The site on the SpoIIAA-like protein from Pontibacter akesuensis posed a problem of mixed chemistry. Small nonpolar side chains and aromatic rings lay beside acidic and basic groups and exposed backbone, so a binder had to cover the nonpolar surface while finding partners for the polar atoms it shielded from water. All structures and binding effects described here were computed, not measured.

Target sequence: MIIYHNSIITLDYNPATDILSVALPDMQAHSISEVEHCLDIIAEHIVSYDVKKLLLDSSKAVVEVGDEAYRSLILQFSRQLMKTRLQKVARIATPVASQEHRANLVAEEVHQLNPAVAYENFTGRAAALDWLLL

Starting binder, an 81-residue minibinder: SEAQAEREIAEFAALANSEAGRFKLQALLQFAEQEAPAPEREKIEAHLKQLAKDPSEEEYRHAIRFLVENGASDELRRALQ

The two are predicted to dock like this:
Amino acid sequence: MIIYHNSIITLDYNPATDILSVALPDMQAHSISEVEHCLDIIAEHIVSYDVKKLLLDSSKAVVEVGDEAYRSLILQFSRQLMKTRLQKVARIATPVASQEHRANLVAEEVHQLNPAVAYENFTGRAAALDWLLL
Amino acid sequence: SEAQAEREIAEFAALANSEAGRFKLQALLQFAEQEAPAPEREKIEAHLKQLAKDPSEEEYRHAIRFLVENGASDELRRALQ
Repeated sequence: MIIYHNSIITLDYNPATDILSVALPDMQAHSISEVEHCLDIIAEHIVSYDVKKLLLDSSKAVVEVGDEAYRSLILQFSRQLMKTRLQKVARIATPVASQEHRANLVAEEVHQLNPAVAYENFTGRAAALDWLLL
Repeated sequence: SEAQAEREIAEFAALANSEAGRFKLQALLQFAEQEAPAPEREKIEAHLKQLAKDPSEEEYRHAIRFLVENGASDELRRALQ
């Protein structure tokens, strides 16, 4: 069920599985504050609905920001999620190998800050959903 | 067993006694309504209407009992725990 929608993101919550699904927006230098706002919305709904499982679909996201800007966005989002009861995060990868390398480095840093949350990266939605239900 | 089911219902009722828990229970009923065949849909709709009229702990417990008796304990556990 759609619990939030704007021109940039849609939050799709399945109460039978407790999975919140969202397609991540493009990340461009001129849109960093818009991306930050979208990440804040996601975190707020995880708190409000006590969500334990998150699916992040990056498969169609174009990421054109510098390394430090990317890292800062993801670390800030991670710090917000530390205040939740979130247990598992599945990410669907971008098709761009250089972005996936950067994303993996940041994900290792995030895991060191929040090791209680299980994180896995996937190439497809079906496998991601199956793993979230384990 | 009936005793195990009653313990389970009581546990879910306690977990649903919060703003987030009540939302999740109503969301689960709405989700089940959309996927159920017509006879079962009418029963789910009756619970949703009763909760809108009287959002008491007793009526949430009746809705939880209905879901448990109709095989939705795993869905309740995933949502509330």

In the starting model, the binder's second helix laid A27, L28 and F31 over the target's P15, with further contacts to M1, N14 and A16. Binder F23 rested on target Y49, and binder K24 formed salt bridges with target D18 and D50. Near the binder's C-terminus, E75 touched target A16, while R78, A79 and Q81 formed hydrogen bonds with target A16, K52 and R85.

## Mutant 1: E19P

With E19P, the binder was predicted to bind more tightly, and the change was kept. Neither residue at this second-helix position touched the target steadily. Nearby, binder A20 gained contact with target Y49, while binder F31 lost target N14. Proline restricts the backbone and may have adjusted how the helix sat.

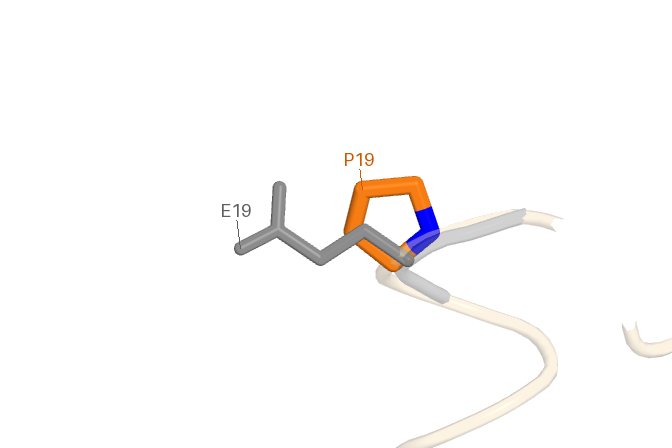
E19P is shown with no target residue close enough to draw; close-ups show old side chains in gray, new ones in orange and target residues in blue. Here and below, any dashes link polar atoms that lie close in one sampled model; a bond that most other predictions lack is treated as absent in the text.

## Mutant 2: A13G/A14E

Carrying A13G/A14E, the binder was expected to underperform the best design so far. Both positions lay in the first helix, without steady target contact. Across the interface, contacts shifted: binder K24 gained a hydrogen bond to target Y13 but lost its salt bridge to D50. Glycine may have loosened the helix, though the changes were not separated.

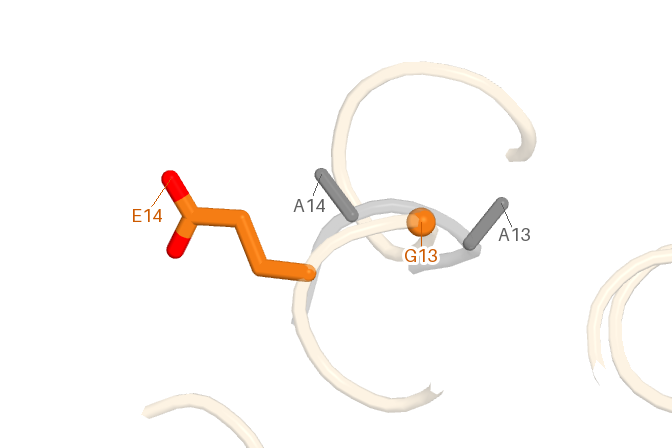
A13G/A14E is shown with no target residue close enough to draw.

## Mutant 3: F31Y/A79P

F31Y/A79P greatly weakened predicted binding, and no reliable complex emerged. Binder F31 had covered target P15 and A16, and A79 had bonded through its backbone to target K52. Tyrosine adds a hydroxyl that needs a partner, and proline can distort a helix; either could have been responsible.

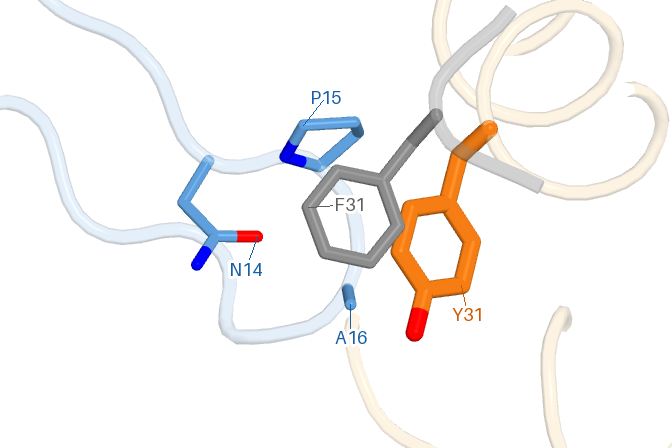
F31Y is shown with target N14, P15 and A16.

## Mutant 4: L28W

The L28W mutant's modelled engagement with the target faded sharply. Tryptophan still lay against target P15 and A16, but binder E75 lost its contact with A16, and R78 lost its hydrogen bonds to A16 and K52. The bulky ring probably pushed the binder's fifth helix away from the target.

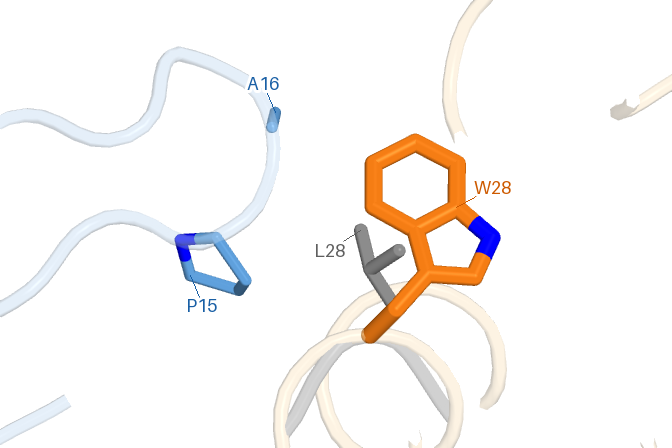
L28W is shown with target P15 and A16.

## Mutant 5: F23R/Q81D

Relative to the best design so far, F23R/Q81D favored complex formation in the calculations, and both changes were carried forward. Binder F23 had rested on target I3, Y13 and Y49. Arginine instead lay along S48 and Y49 and hydrogen-bonded to the S48 backbone, a plausible use of its long stem and polar tip. Binder D81 kept the backbone bond to target R85 and placed a negative charge near that basic residue.

Binder K24 exchanged its salt bridge to target D50 for a hydrogen bond to Y13 and packing on Y49, while binder Q30 reached target M1. Neither change could be credited alone.

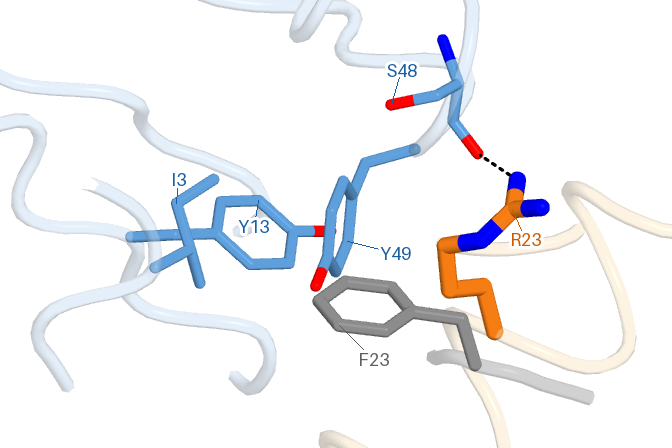
F23R is shown with target I3, Y13, S48 and Y49.

## Mutant 6: Q34G

With Q34G, the binder was predicted to bind less tightly. Glutamine had only grazed target M1, yet its replacement also cost the bond from binder K24 to target Y13 and the packing of binder R78 on target T17. The flexibility of glycine may have unsettled the second helix.

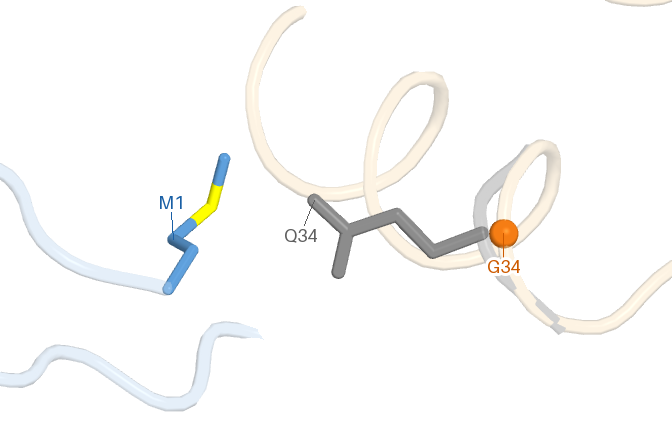
Q34G is shown with target M1.

## Mutant 7: A27S/Q30H/E75L

With A27S/Q30H/E75L included, the binder was expected to fall far behind the best design so far, and it could not be placed with confidence. Binder A27 had fitted against target M1 and P15, Q30 against M1, and E75 against A16. A serine hydroxyl may have suited the nonpolar setting of position 27 poorly, but the cause remained open.

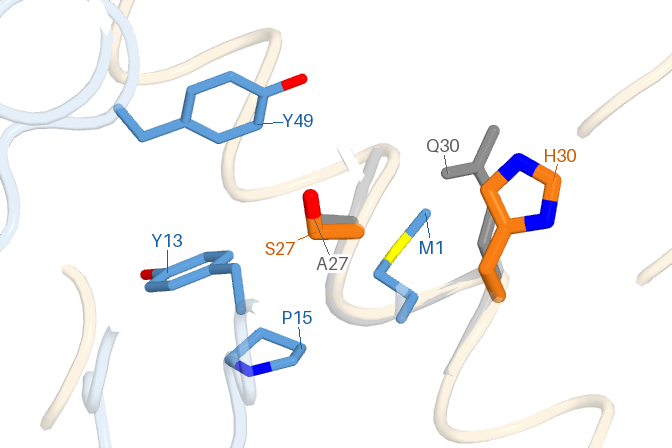
A27S and Q30H are shown with target M1, Y13, P15 and Y49.

## Mutant 8: R23I/Q34K/R78K

R23I/Q34K/R78K greatly weakened computed binding. Isoleucine still touched target Y49 but could not hydrogen-bond to S48, and binder K34 made no steady contact. Binder K78 merely brushed the target, where arginine had bonded to the A16 backbone and lain on T17. Positive charge alone evidently did not preserve those contacts, although their share of the loss was unknown.

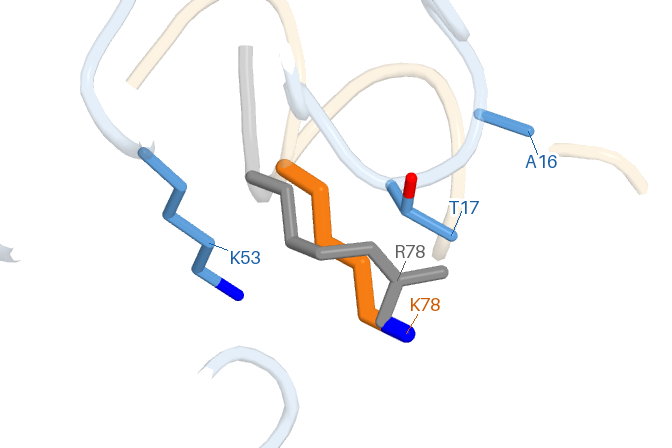
R78K is shown with target A16, T17 and K53.

## Mutant 9: Y60R/E75P

The Y60R/E75P mutant's predicted engagement with the target declined. Binder position 60, in the fourth helix, had no steady target contact, and P75 touched target A16 as glutamate had. The contacts did not explain the result.

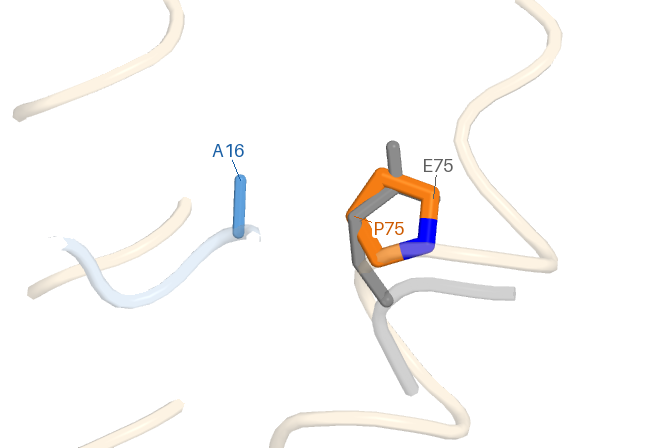
E75P is shown with target A16.

## Mutant 10: Q26M/L80F/D81Q

Compared with the best design so far, Q26M/L80F/D81Q left modelled complex formation about the same and was not kept. Binder position 26 stayed clear of the target, and F80, like leucine, only skimmed target K52 and R85. Q81 lost the backbone bond to R85, suggesting that this bond was dispensable here or that its loss was offset.

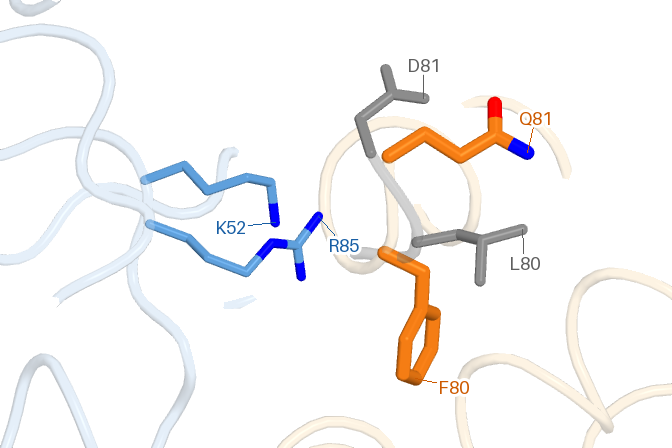
D81Q and L80F are shown with target K52 and R85.

## Mutant 11: A79K

With A79K, the binder was predicted to bind far less tightly, and no dependable arrangement was found. Alanine had bonded through its backbone to target K52. Lysine has the same backbone, so its length, or its charge near a basic part of the target, was the likely difficulty.

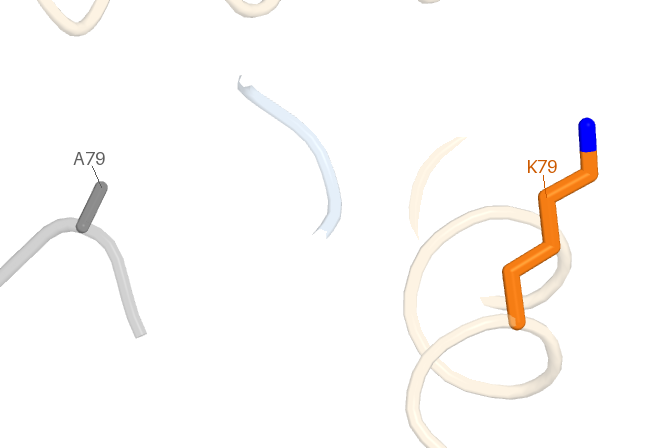
A79K is laid onto the earlier design's pose, with no target residue close enough to draw.

## Mutant 12: F31L/E75G/A79V

Bearing F31L/E75G/A79V, the binder was expected to trail the best design so far by a wide margin. Binder L31 kept target P15 and A16 but lost N14, and G75 scarcely reached the target. V79 kept the bond to target K52 and added contact with D18. Reduced coverage may have mattered, as may the placing of glycine and valine, both poor helix formers, in the fifth helix.

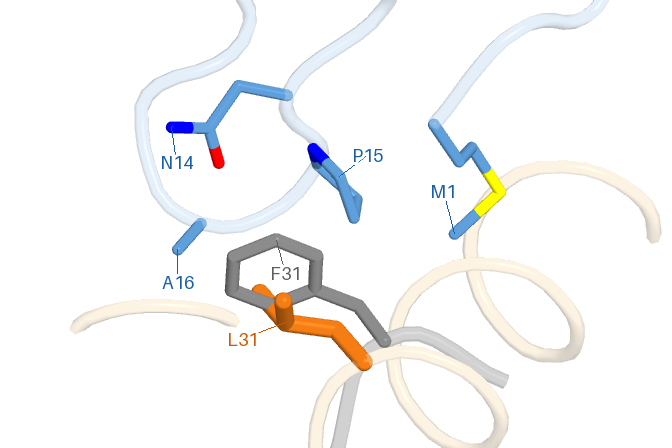
F31L is shown with target M1, N14, P15 and A16.

## Mutant 13: L28I/E75D

L28I/E75D sharply weakened predicted binding. Binder D75 still met target A16, but I28 only grazed P15, against which leucine had packed. Isoleucine branches closer to the backbone, so shape may have counted even at equal volume, though a contribution from aspartate could not be excluded.

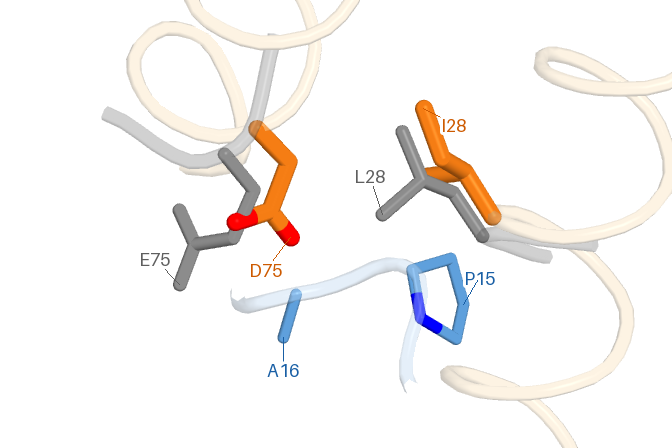
L28I and E75D are shown with target P15 and A16.

## Mutant 14: A14E/R23F/F31D

The A14E/R23F/F31D mutant's computed engagement fell steeply, leaving no trustworthy pose. Binder position 14 had been clear of the target, and phenylalanine at 23 had been accommodated in the starting design. Suspicion therefore fell chiefly on D31, which replaced the ring covering target P15 and A16 with a charge that is costly to bury.

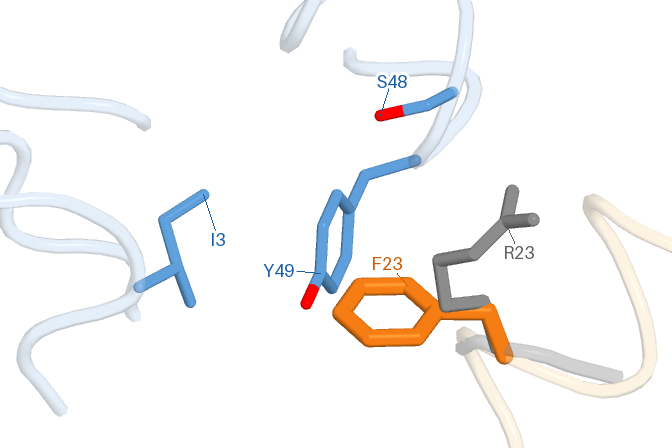
R23F is laid onto the earlier design's pose, with target I3, S48 and Y49.

## Mutant 15: E59D/E75P

Relative to the best design so far, E59D/E75P left predicted complex formation essentially unaffected and was set aside. Binder position 59 made no steady contact, and P75 again rested on target A16. Proline could thus be tolerated here, hinting that Y60R had contributed to the decline of mutant 9.

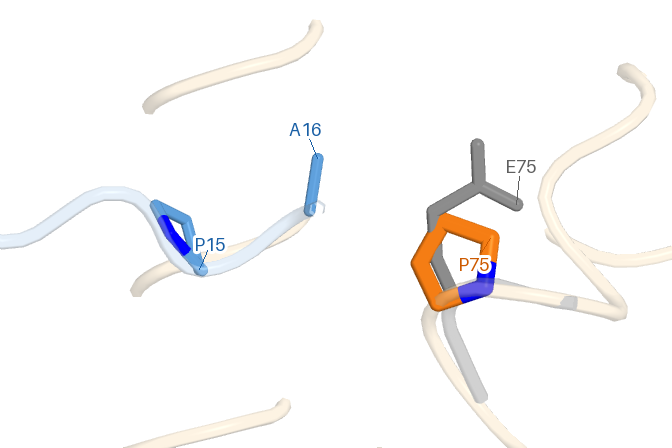
E75P is shown with target P15 and A16.

## Mutant 16: L28Y

With L28Y, the modelled binder held the target far less tightly. Tyrosine reached target A16 as well as P15, so wider contact did not mean a better fit. Like tryptophan before it, the ring was probably too large or rigid for this position.

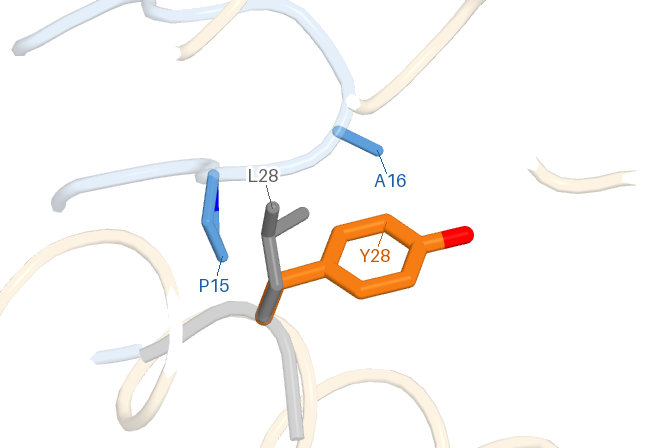
L28Y is shown with target P15 and A16.

## Mutant 17: L28K/D81L

With L28K/D81L included, the binder was predicted to fall well short of the best design so far, with no credible placement on the target. Lysine introduced a charge where leucine had met nonpolar target P15. Binder position 81, previously bonded to target R85, had already tolerated glutamine, making L28K the likelier cause.

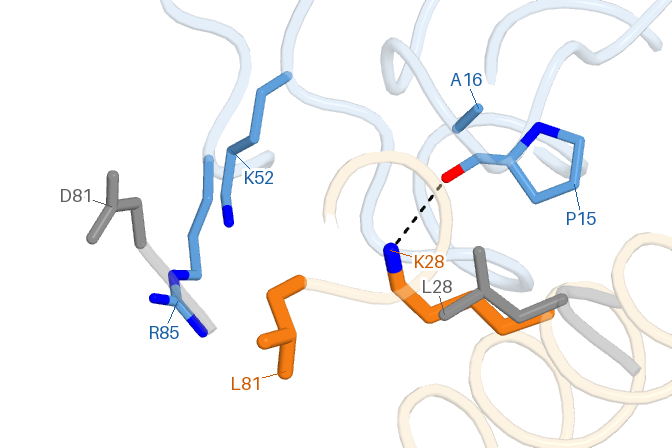
L28K and D81L are shown with target P15, A16, K52 and R85.

## Mutant 18: E2S/F31W/E35R

E2S/F31W/E35R strengthened predicted binding, and all three changes were kept. Binder positions 2 and 35 had no steady target contact before or after. W31 covered target P15 and A16 but gave up N14, while binder A27 gained target Y13 and binder L28 gained A16. The broad indole may have seated the helix better, since aromatic faces pack well on proline, but the accompanying changes in charge could also have helped.

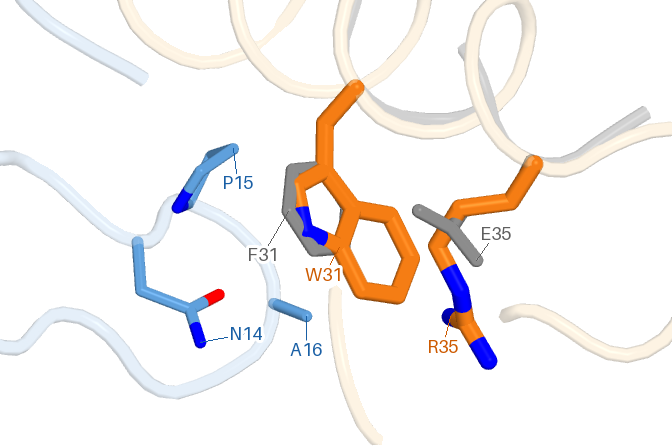
F31W and E35R are shown with target N14, P15 and A16.

## Mutant 19: E75P/L80F

The E75P/L80F mutant's modelled engagement with the target faded. Both new residues kept their predecessors' contacts, but the backbone bonds from binder R78 to target K52 and from binder D81 to target R85 disappeared. Each change had been tolerated in another combination; together, in this background, they may have displaced the binder's C-terminus.

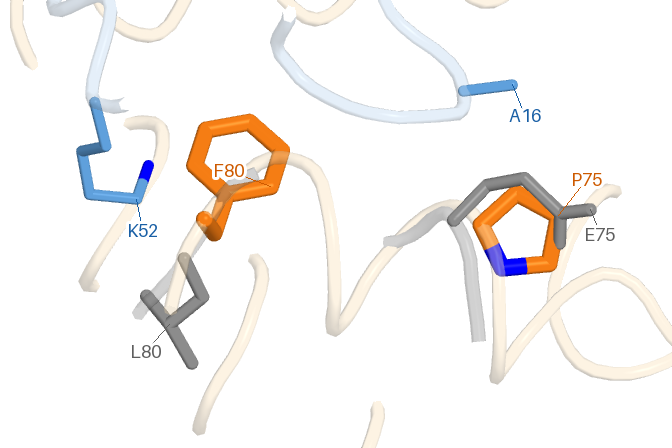
E75P and L80F are shown with target A16 and K52.

## What the site favored

The best design overall was mutant 18, carrying E2S/E19P/F23R/F31W/E35R/Q81D. It was predicted to bind far better than the starting design, with a confidently modelled interface.

Final binder: SSAQAEREIAEFAALANSPAGRRKLQALLQWAEQRAPAPEREKIEAHLKQLAKDPSEEEYRHAIRFLVENGASDELRRALD

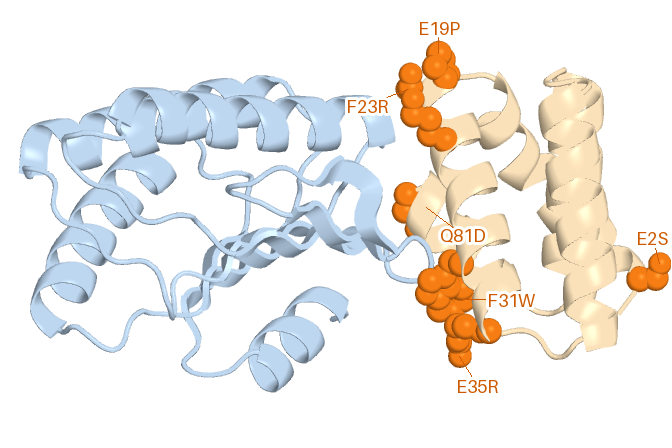
The final complex is shown with the target in pale blue, the binder in pale orange and side chains that differ from the start as orange spheres.

The predictions favored a closely fitted nonpolar cover for target P15 and A16: a small alanine at binder position 27, leucine at 28, and a large aromatic residue at 31, tryptophan in the best design. Proline at 19 helped without touching the target.

Around this cover, the favored designs used long polar side chains. Binder R23 bonded to the target's S48 backbone and lay on Y49. Binder K24, never varied, paired with target D18 and bonded to Y13 and the Y49 and D50 backbone, while binder R78 held the A16 backbone. Alanine at 79 and aspartate at 81 presented their backbones to target K52, R85 and Q87, though position 81 appeared more forgiving.

The predictions argued most directly against aromatic rings at binder position 28, lysine at 79 and glycine at 34. Combined changes also cautioned against polar or charged replacements at 27, 28 and 31, and against losing the arginines at 23 and 78.